# Editing a minibinder against an acylphosphatase from the PVC group

Target acylphosphatase sequence: MSHTERRRVLYYGRVQGVGFRYTAQRLAGRFAVTGFVRNLPAGNVELVAEGVPLEIERFLSAVREQMSDGIQSEQAATSDATGEFRGFEIHR

Starting binder sequence: EEGEEEEVVITYLPEDKKPTFEELAQRLKELFANPNADKVYLVVGDKKYPIKKSKKDPKERKKFKKFRKEFKKVLKTKSLKKIKKFIKKLMSN

The two are predicted to dock like this:
């Protein structure tokens, strides 16, 4: 039985107004992940993904590759999945 | 449900061929911004350098604290040469 986990990532840098959220949502469709992405008031981006660890890592690697020019730093937190998401959506 | 949260910081050096002191300083400020992070990494090109491997290891906490103190001194110099030397020290720790 595969265990699912929850990964919350805060992205800092030139990450708002550059198509980050739409890119993350599009990429999420290629992997078995659920969750959301949203802009935060401070100018950073919050991304939460749930799924099997390898799928999450593949998804986040794809996001990092596509958005590498703008990402200056990340802070990631890992915990047990909650199971609360149905798909991967852009939140306000 | 989040009682076992692990926090990881990853900071990327600029890809510019000639970064300014201010650009490097800002990235190192981000690298050291969370003194309680479980793990801290610096990425230079395709290589990932551990700066803090575990917050639970007293040796790692002491080493990270020493790097933070040294960084504050380097910031006061406003010297590109000295901040580059400090970065090399981080990459070889």
């Amino acid at each position: 039985m595969s265990h699912t986990e929850r990964r919350r990532v805060l992205y800092y840098g030139r990450v708002q107004g550059v198509g980050f959220r739409y890119t993350a949502q599009r990429l999420a469709g290629r992997f078995a992940v659920t969750g959301f992405v949203r802009n935060l008031p401070a100018g950073n981006v919050e991304l939460v993904a749930e799924g099997v660890p390898l799928e999450i890592e593949r998804f986040l690697s794809a996001v990092r590759e596509q958005m590498s020019d703008g990402i200056q730093s990340e802070q990631a937190a890992t915990s047990d999945a909650t199971g609360e998401f149905r798909g991967f959506e852009i939140h306000r | 449900e989040e009682g076992e949260e692990e926090e990881v910081v990853i900071t990327y050096l600029p890809e510019d061929k000639k970064p300014t002191f201010e650009e490097l300083a800002q990235r190192l400020k981000e690298l050291f911004a969370n003194p309680n992070a479980d793990k801290v990494y610096l990425v230079v090109g395709d290589k990932k350098y551990p700066i803090k491997k575990s917050k639970k290891d007293p040796k790692e906490r002491k080493k990270f604290k020493k790097f933070r103190k040294e960084f504050k001194k380097v910031l006061k110099t406003k010297s590109l040469k000295k901040i580059k030397k400090f970065i090399k020290k981080l990459m070889s720790n």

All structures and binding outcomes here were predicted by a model that scores interfaces, and none was measured.

## Mutant 1

Methionine in place of the binder's Ile10 was predicted to be tolerated, and the starting design remained the reference. Both residues, on the binder's first strand, hydrogen-bonded to target Ser73 and Glu74 through the backbone, which may explain why the side chain mattered little.

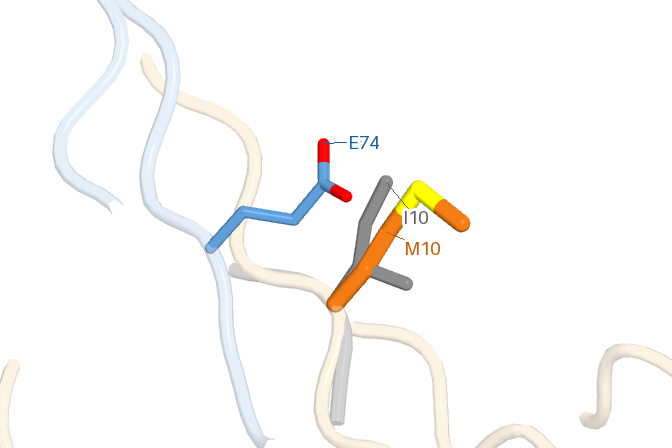
Methionine in place of Ile10 near target Glu74, with the old side chain gray, the new one orange and the target blue. In every panel, a dashed line is a polar contact in that particular model; some don't hold up in repeat predictions, and the text doesn't count them.

## Mutant 2

With phenylalanine in place of Glu2 and lysine in place of Tyr12, the modelled interaction got weaker. Binder Glu2 had only grazed the target, whereas binder Tyr12 had hydrogen-bonded to target Arg64 and Glu74 and rested against Ile71 and Gln72. The mutant could not be placed reliably. Losing the ring seemed the likelier cause, though neither edit was tested alone.

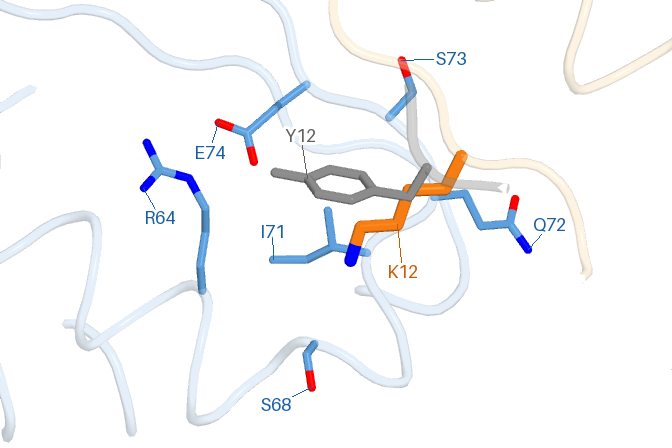
Lysine in place of Tyr12, with target Arg64, Ile71, Gln72 and Glu74.

## Mutant 3

Tyrosine in place of Glu7, in the binder's opening loop, left the score about level. The glutamate had brushed target Gln75 and Ala76, while the ring settled against Ala77 without evident benefit. The edit was not kept.

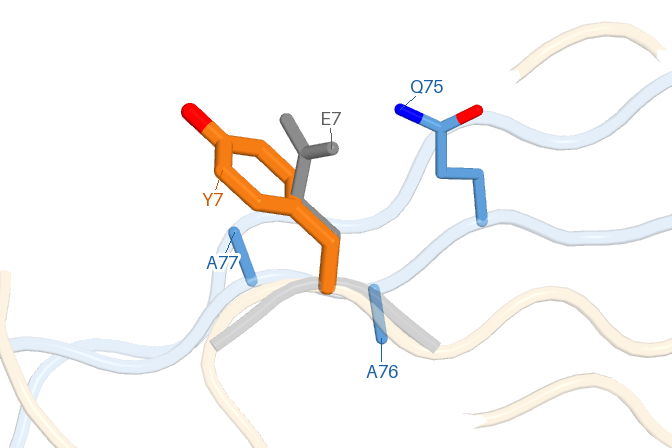
Tyrosine in place of Glu7, beside target Gln75, Ala76 and Ala77.

## Mutant 4

Lysine in place of Val8, with histidine in place of Arg27, was inferior by the score. Binder Val8 had paired its backbone with target Ala76, and Arg27, on the binder's first helix, had leaned on target Gln72. No dependable arrangement emerged for the mutant, and either edit could have been responsible.

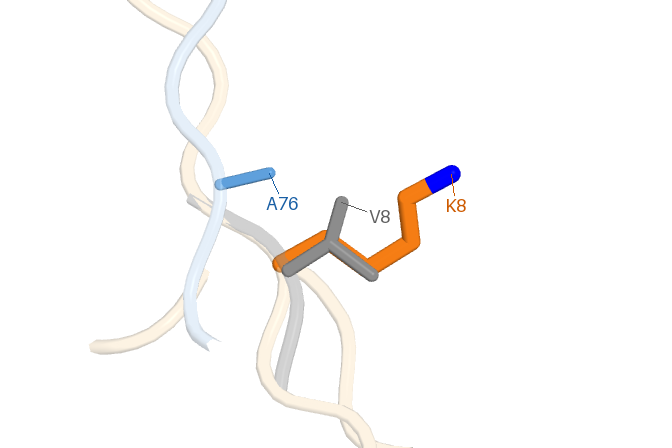
Lysine in place of Val8, near target Ala76.

## Mutant 5

Methionine in place of Glu7 and leucine in place of Thr11 were predicted to be tolerated together, but were not carried forward. Both new side chains only skimmed the target. Target Ser73 lost hydrogen bonds from binder Thr11 and the Ile10 backbone but gained one from binder Glu30, perhaps in compensation.

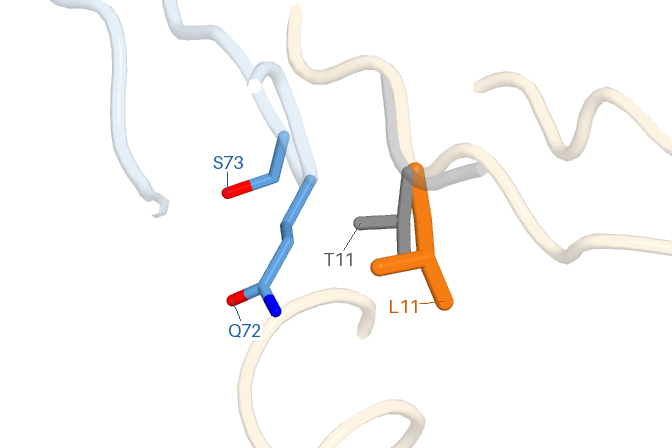
Leucine in place of Thr11, beside target Gln72 and Ser73.

## Mutant 6

Isoleucine in place of Thr11 and methionine in place of Tyr12 made the design far less likely to bind, by the model. The pair removed the hydroxyl groups available to target Ser73, Arg64 and Glu74. That plausibly explained the loss, although the mutant's own position on the target was uncertain.

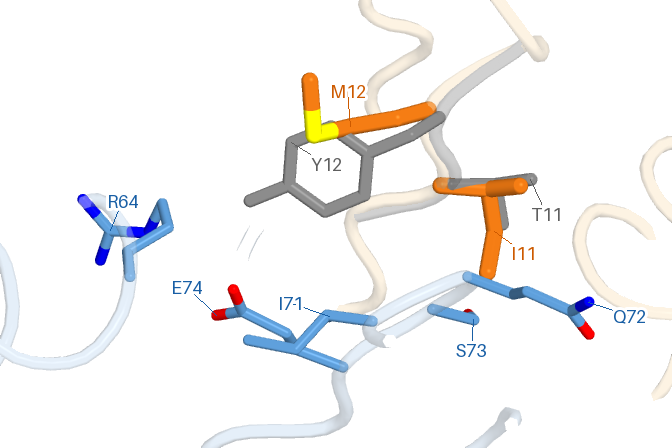
Isoleucine in place of Thr11 and methionine in place of Tyr12, overlaid on the reference pose near target Arg64, Ser73 and Glu74.

## Mutant 7

With isoleucine in place of Glu7 and threonine in place of Ile10, the modelled interaction got much stronger, and this mutant became the reference. Binder Ile7 nestled against target Gln75, which the glutamate had scarcely reached, while Thr10 preserved the backbone bonds to target Ser73 and Glu74. A branched, strand-favoring residue may suit position 7, but the gain belonged to the pair.

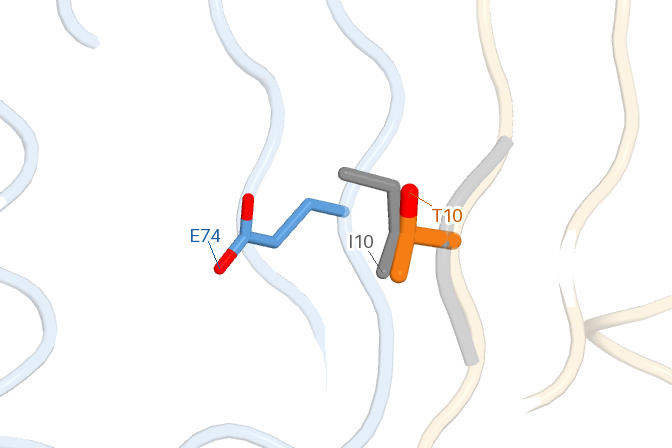
Threonine in place of Ile10, near target Glu74.

## Mutant 8

Histidine in place of Glu30, on the binder's first helix, was predicted to be highly advantageous and joined the reference. The glutamate had rested on target Ser73. Histidine kept that contact, reached the target's own Tyr12 and hydrogen-bonded to target Gln72, although binder Tyr12 lost its packing against Gln72. A ring able both to pack and to hydrogen-bond apparently suited this partly aromatic, partly polar patch.

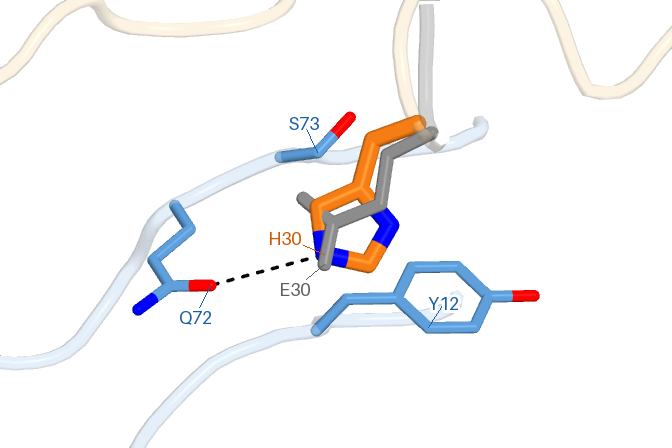
Histidine in place of Glu30, with target Tyr12, Gln72 and Ser73.

## Mutant 9

Glutamate in place of both Ile7 and Asn93 was far inferior by the score. Binder position 7 went from packing against target Gln75 to glancing contacts, while position 93 made no lasting contact in either form. This pointed to Ile7 as valuable, without isolating it.

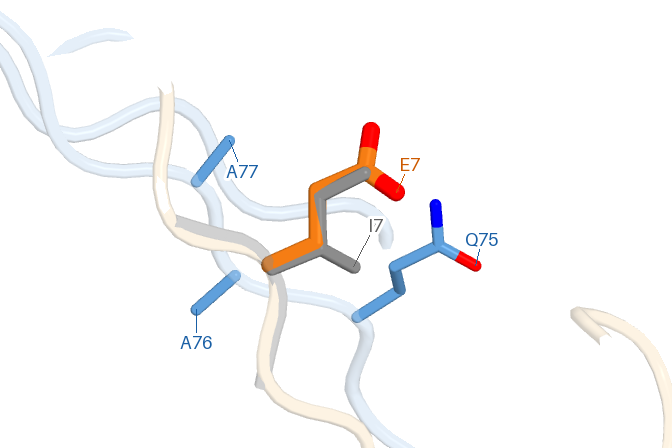
Glutamate in place of Ile7, beside target Gln75, Ala76 and Ala77.

## Mutant 10

Threonine in place of Gln26 left the modelled interaction essentially unchanged, and the reference stood. Either residue at this binder helix position only grazed target Gln72, so there was probably little to gain or lose.

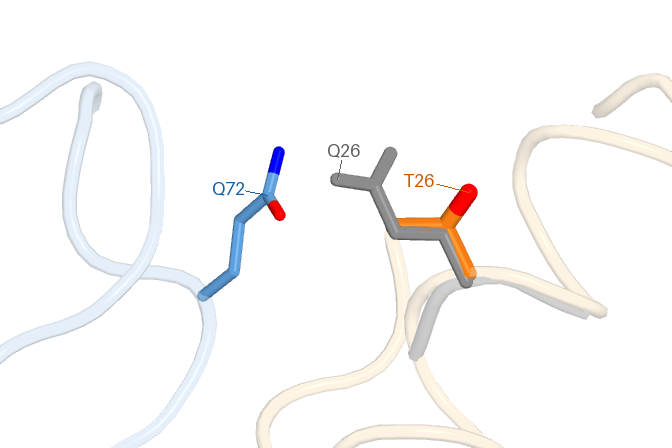
Threonine in place of Gln26, near target Gln72.

## Mutant 11

Tyrosine in place of Val8 was predicted to be damaging. The backbone bond to target Ala76 survived, so the contacts did not explain the result. The bulky ring may have fitted the binder's strand less comfortably than valine.

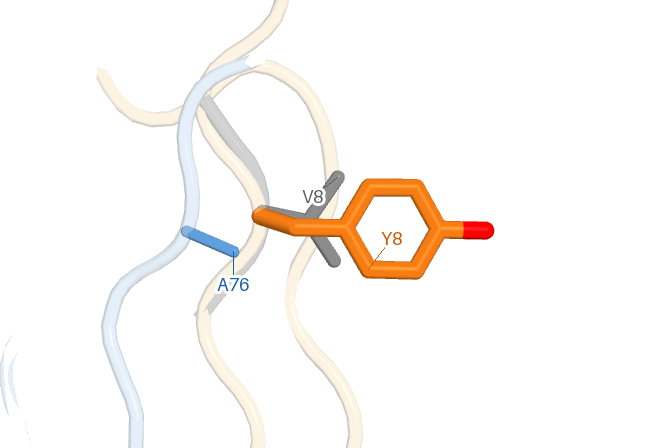
Tyrosine in place of Val8, near target Ala76.

## Mutant 12

Alanine in place of Arg27 made binding less likely, by the model. Both residues lay against target Gln72, so no contact vanished outright. Alanine's methyl group presumably offered less surface than arginine's long chain.

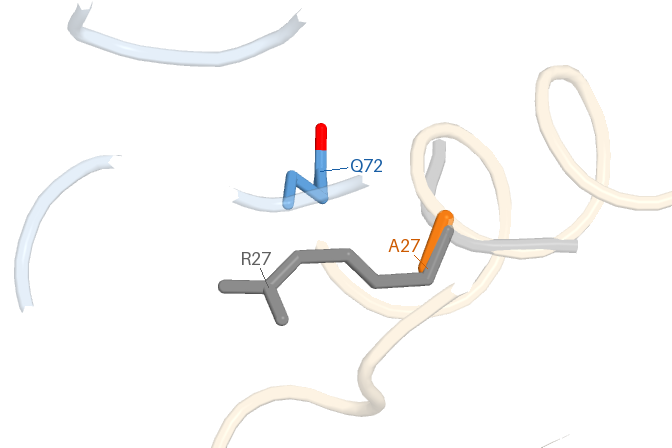
Alanine in place of Arg27, beside target Gln72.

## Mutant 13

With arginine in place of the binder's Tyr12, the modelled interaction weakened. Arginine kept the backbone bond to target Gln72 and formed a salt bridge with Glu74, but gave up the ring's packing against Ile71 and Glu74. Binder His30 also lost its hydrogen bond to target Gln72. Complementary charge seemed a poor substitute for an aromatic surface, consistent with the earlier lysine mutant.

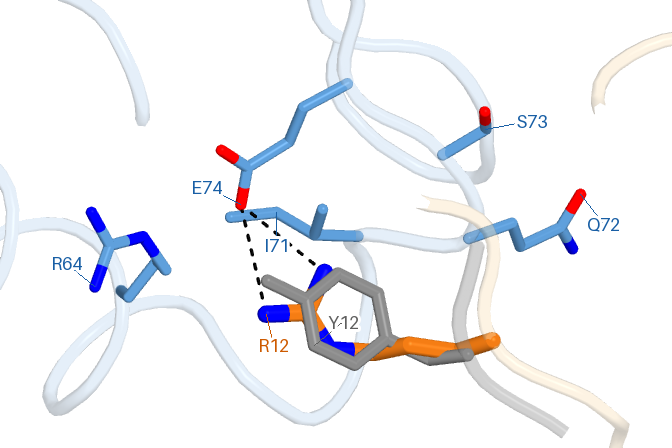
Arginine in place of Tyr12, with target Arg64, Ile71, Gln72 and Glu74.

## Mutant 14

Valine in place of Thr11 was inferior by the score. Similar in shape but lacking the hydroxyl, valine still touched target Ser73 without hydrogen-bonding to it. The bonds from binder Thr10 to target Ser73 and from binder His30 to target Gln72 also disappeared, suggesting that the hydroxyl supported a small polar network.

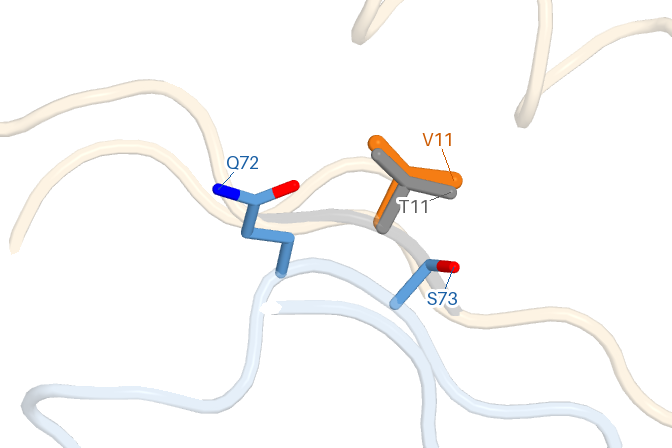
Valine in place of Thr11, beside target Gln72 and Ser73.

## Mutant 15

Tyrosine in place of Thr11 was predicted to be severely damaging. The ring lay against target Gln72 and Ser73, but the same hydrogen bonds were lost as with valine, and binder Arg27 no longer packed against target Gln72. Bulk probably added to the disruption. Leucine had been tolerated here, but alongside another edit and with binder Glu30 available to bond to target Ser73.

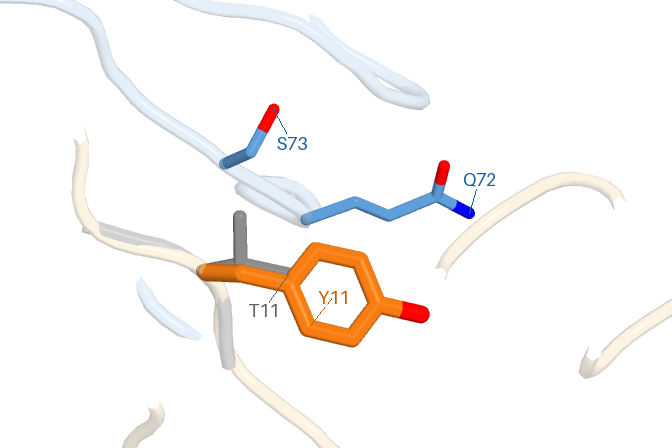
Tyrosine in place of Thr11, beside target Gln72 and Ser73.

## Mutant 16

Arginine in place of the binder's Glu5 was superior by the score and was carried into the reference. The glutamate had rested on target Ala77. Arginine lay along target Thr78 and Ser79, formed a salt bridge with Asp80, and took over the backbone bond to Thr78 from binder Glu6.

Binder Glu1 and Glu4 also gained salt bridges with target Arg8. Better charge pairing along this loop appeared to outweigh the loss of the hydrogen bond between binder His30 and target Gln72.

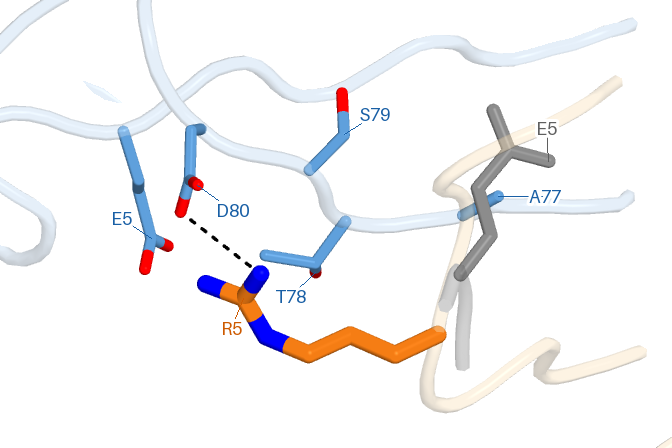
Arginine in place of binder Glu5, with target Ala77, Thr78, Ser79 and Asp80.

## Mutant 17

Aspartate in place of Val8 made the design much less likely to bind, by the model. Valine had paired with the backbone of target Ala76, whereas the mutant gave no trustworthy complex. Aspartate is charged and a poor strand former, so it may have unsettled that pairing.

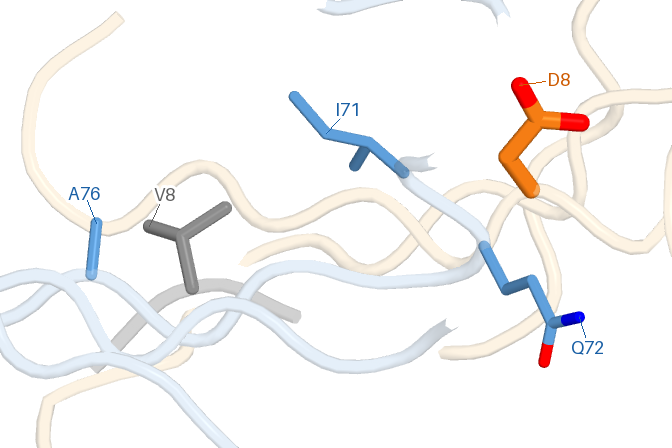
Aspartate in place of Val8, overlaid on the reference pose with target Ile71, Gln72 and Ala76.

## What this target wants from a binder

Mutant 16 was the best design overall, far superior to the start by the score. It carried arginine in place of Glu5, isoleucine in place of Glu7, threonine in place of Ile10 and histidine in place of Glu30, and its interface was predicted with confidence.

Final binder sequence: EEGEREIVVTTYLPEDKKPTFEELAQRLKHLFANPNADKVYLVVGDKKYPIKKSKKDPKERKKFKKFRKEFKKVLKTKSLKKIKKFIKKLMSN

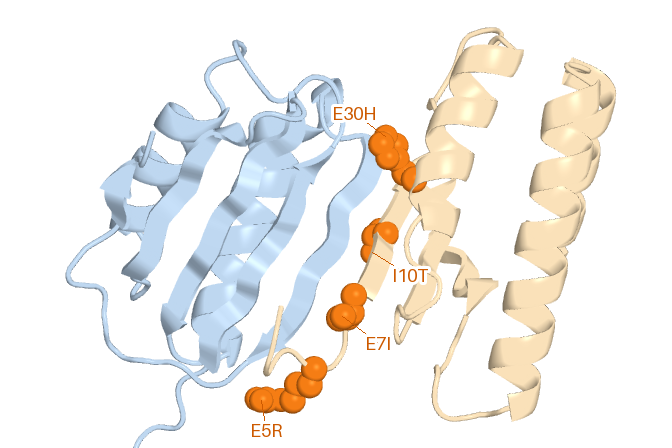
The final complex, with the target pale blue, the binder pale orange and side chains that differ from the start as orange spheres.

The predictions favored a binder strand and adjoining loop that paired, backbone to backbone, with the target from Gln72 to Thr78. Along that binder strand, they preferred compact, nonpolar valine at position 8, threonine at 11 to hydrogen-bond with target Ser73, and tyrosine at 12 to pack against target Ile71 and bond with Arg64 and Glu74. Binder position 10 acted mainly through its backbone and seemed more permissive.

In the binder's loop, the model favored arginine at 5 opposite target Asp80, acidic residues near target Arg8, and probably isoleucine at 7 against target Gln75. On the binder's helix, it favored a long side chain at 27 against target Gln72, and histidine at 30 against target Tyr12 and Ser73.

The predictions argued against charge or bulk at binder position 8, shortening Arg27, removing the Thr11 hydroxyl once His30 was present, and trading the binder's Tyr12 ring for a flexible chain, even one that made a salt bridge.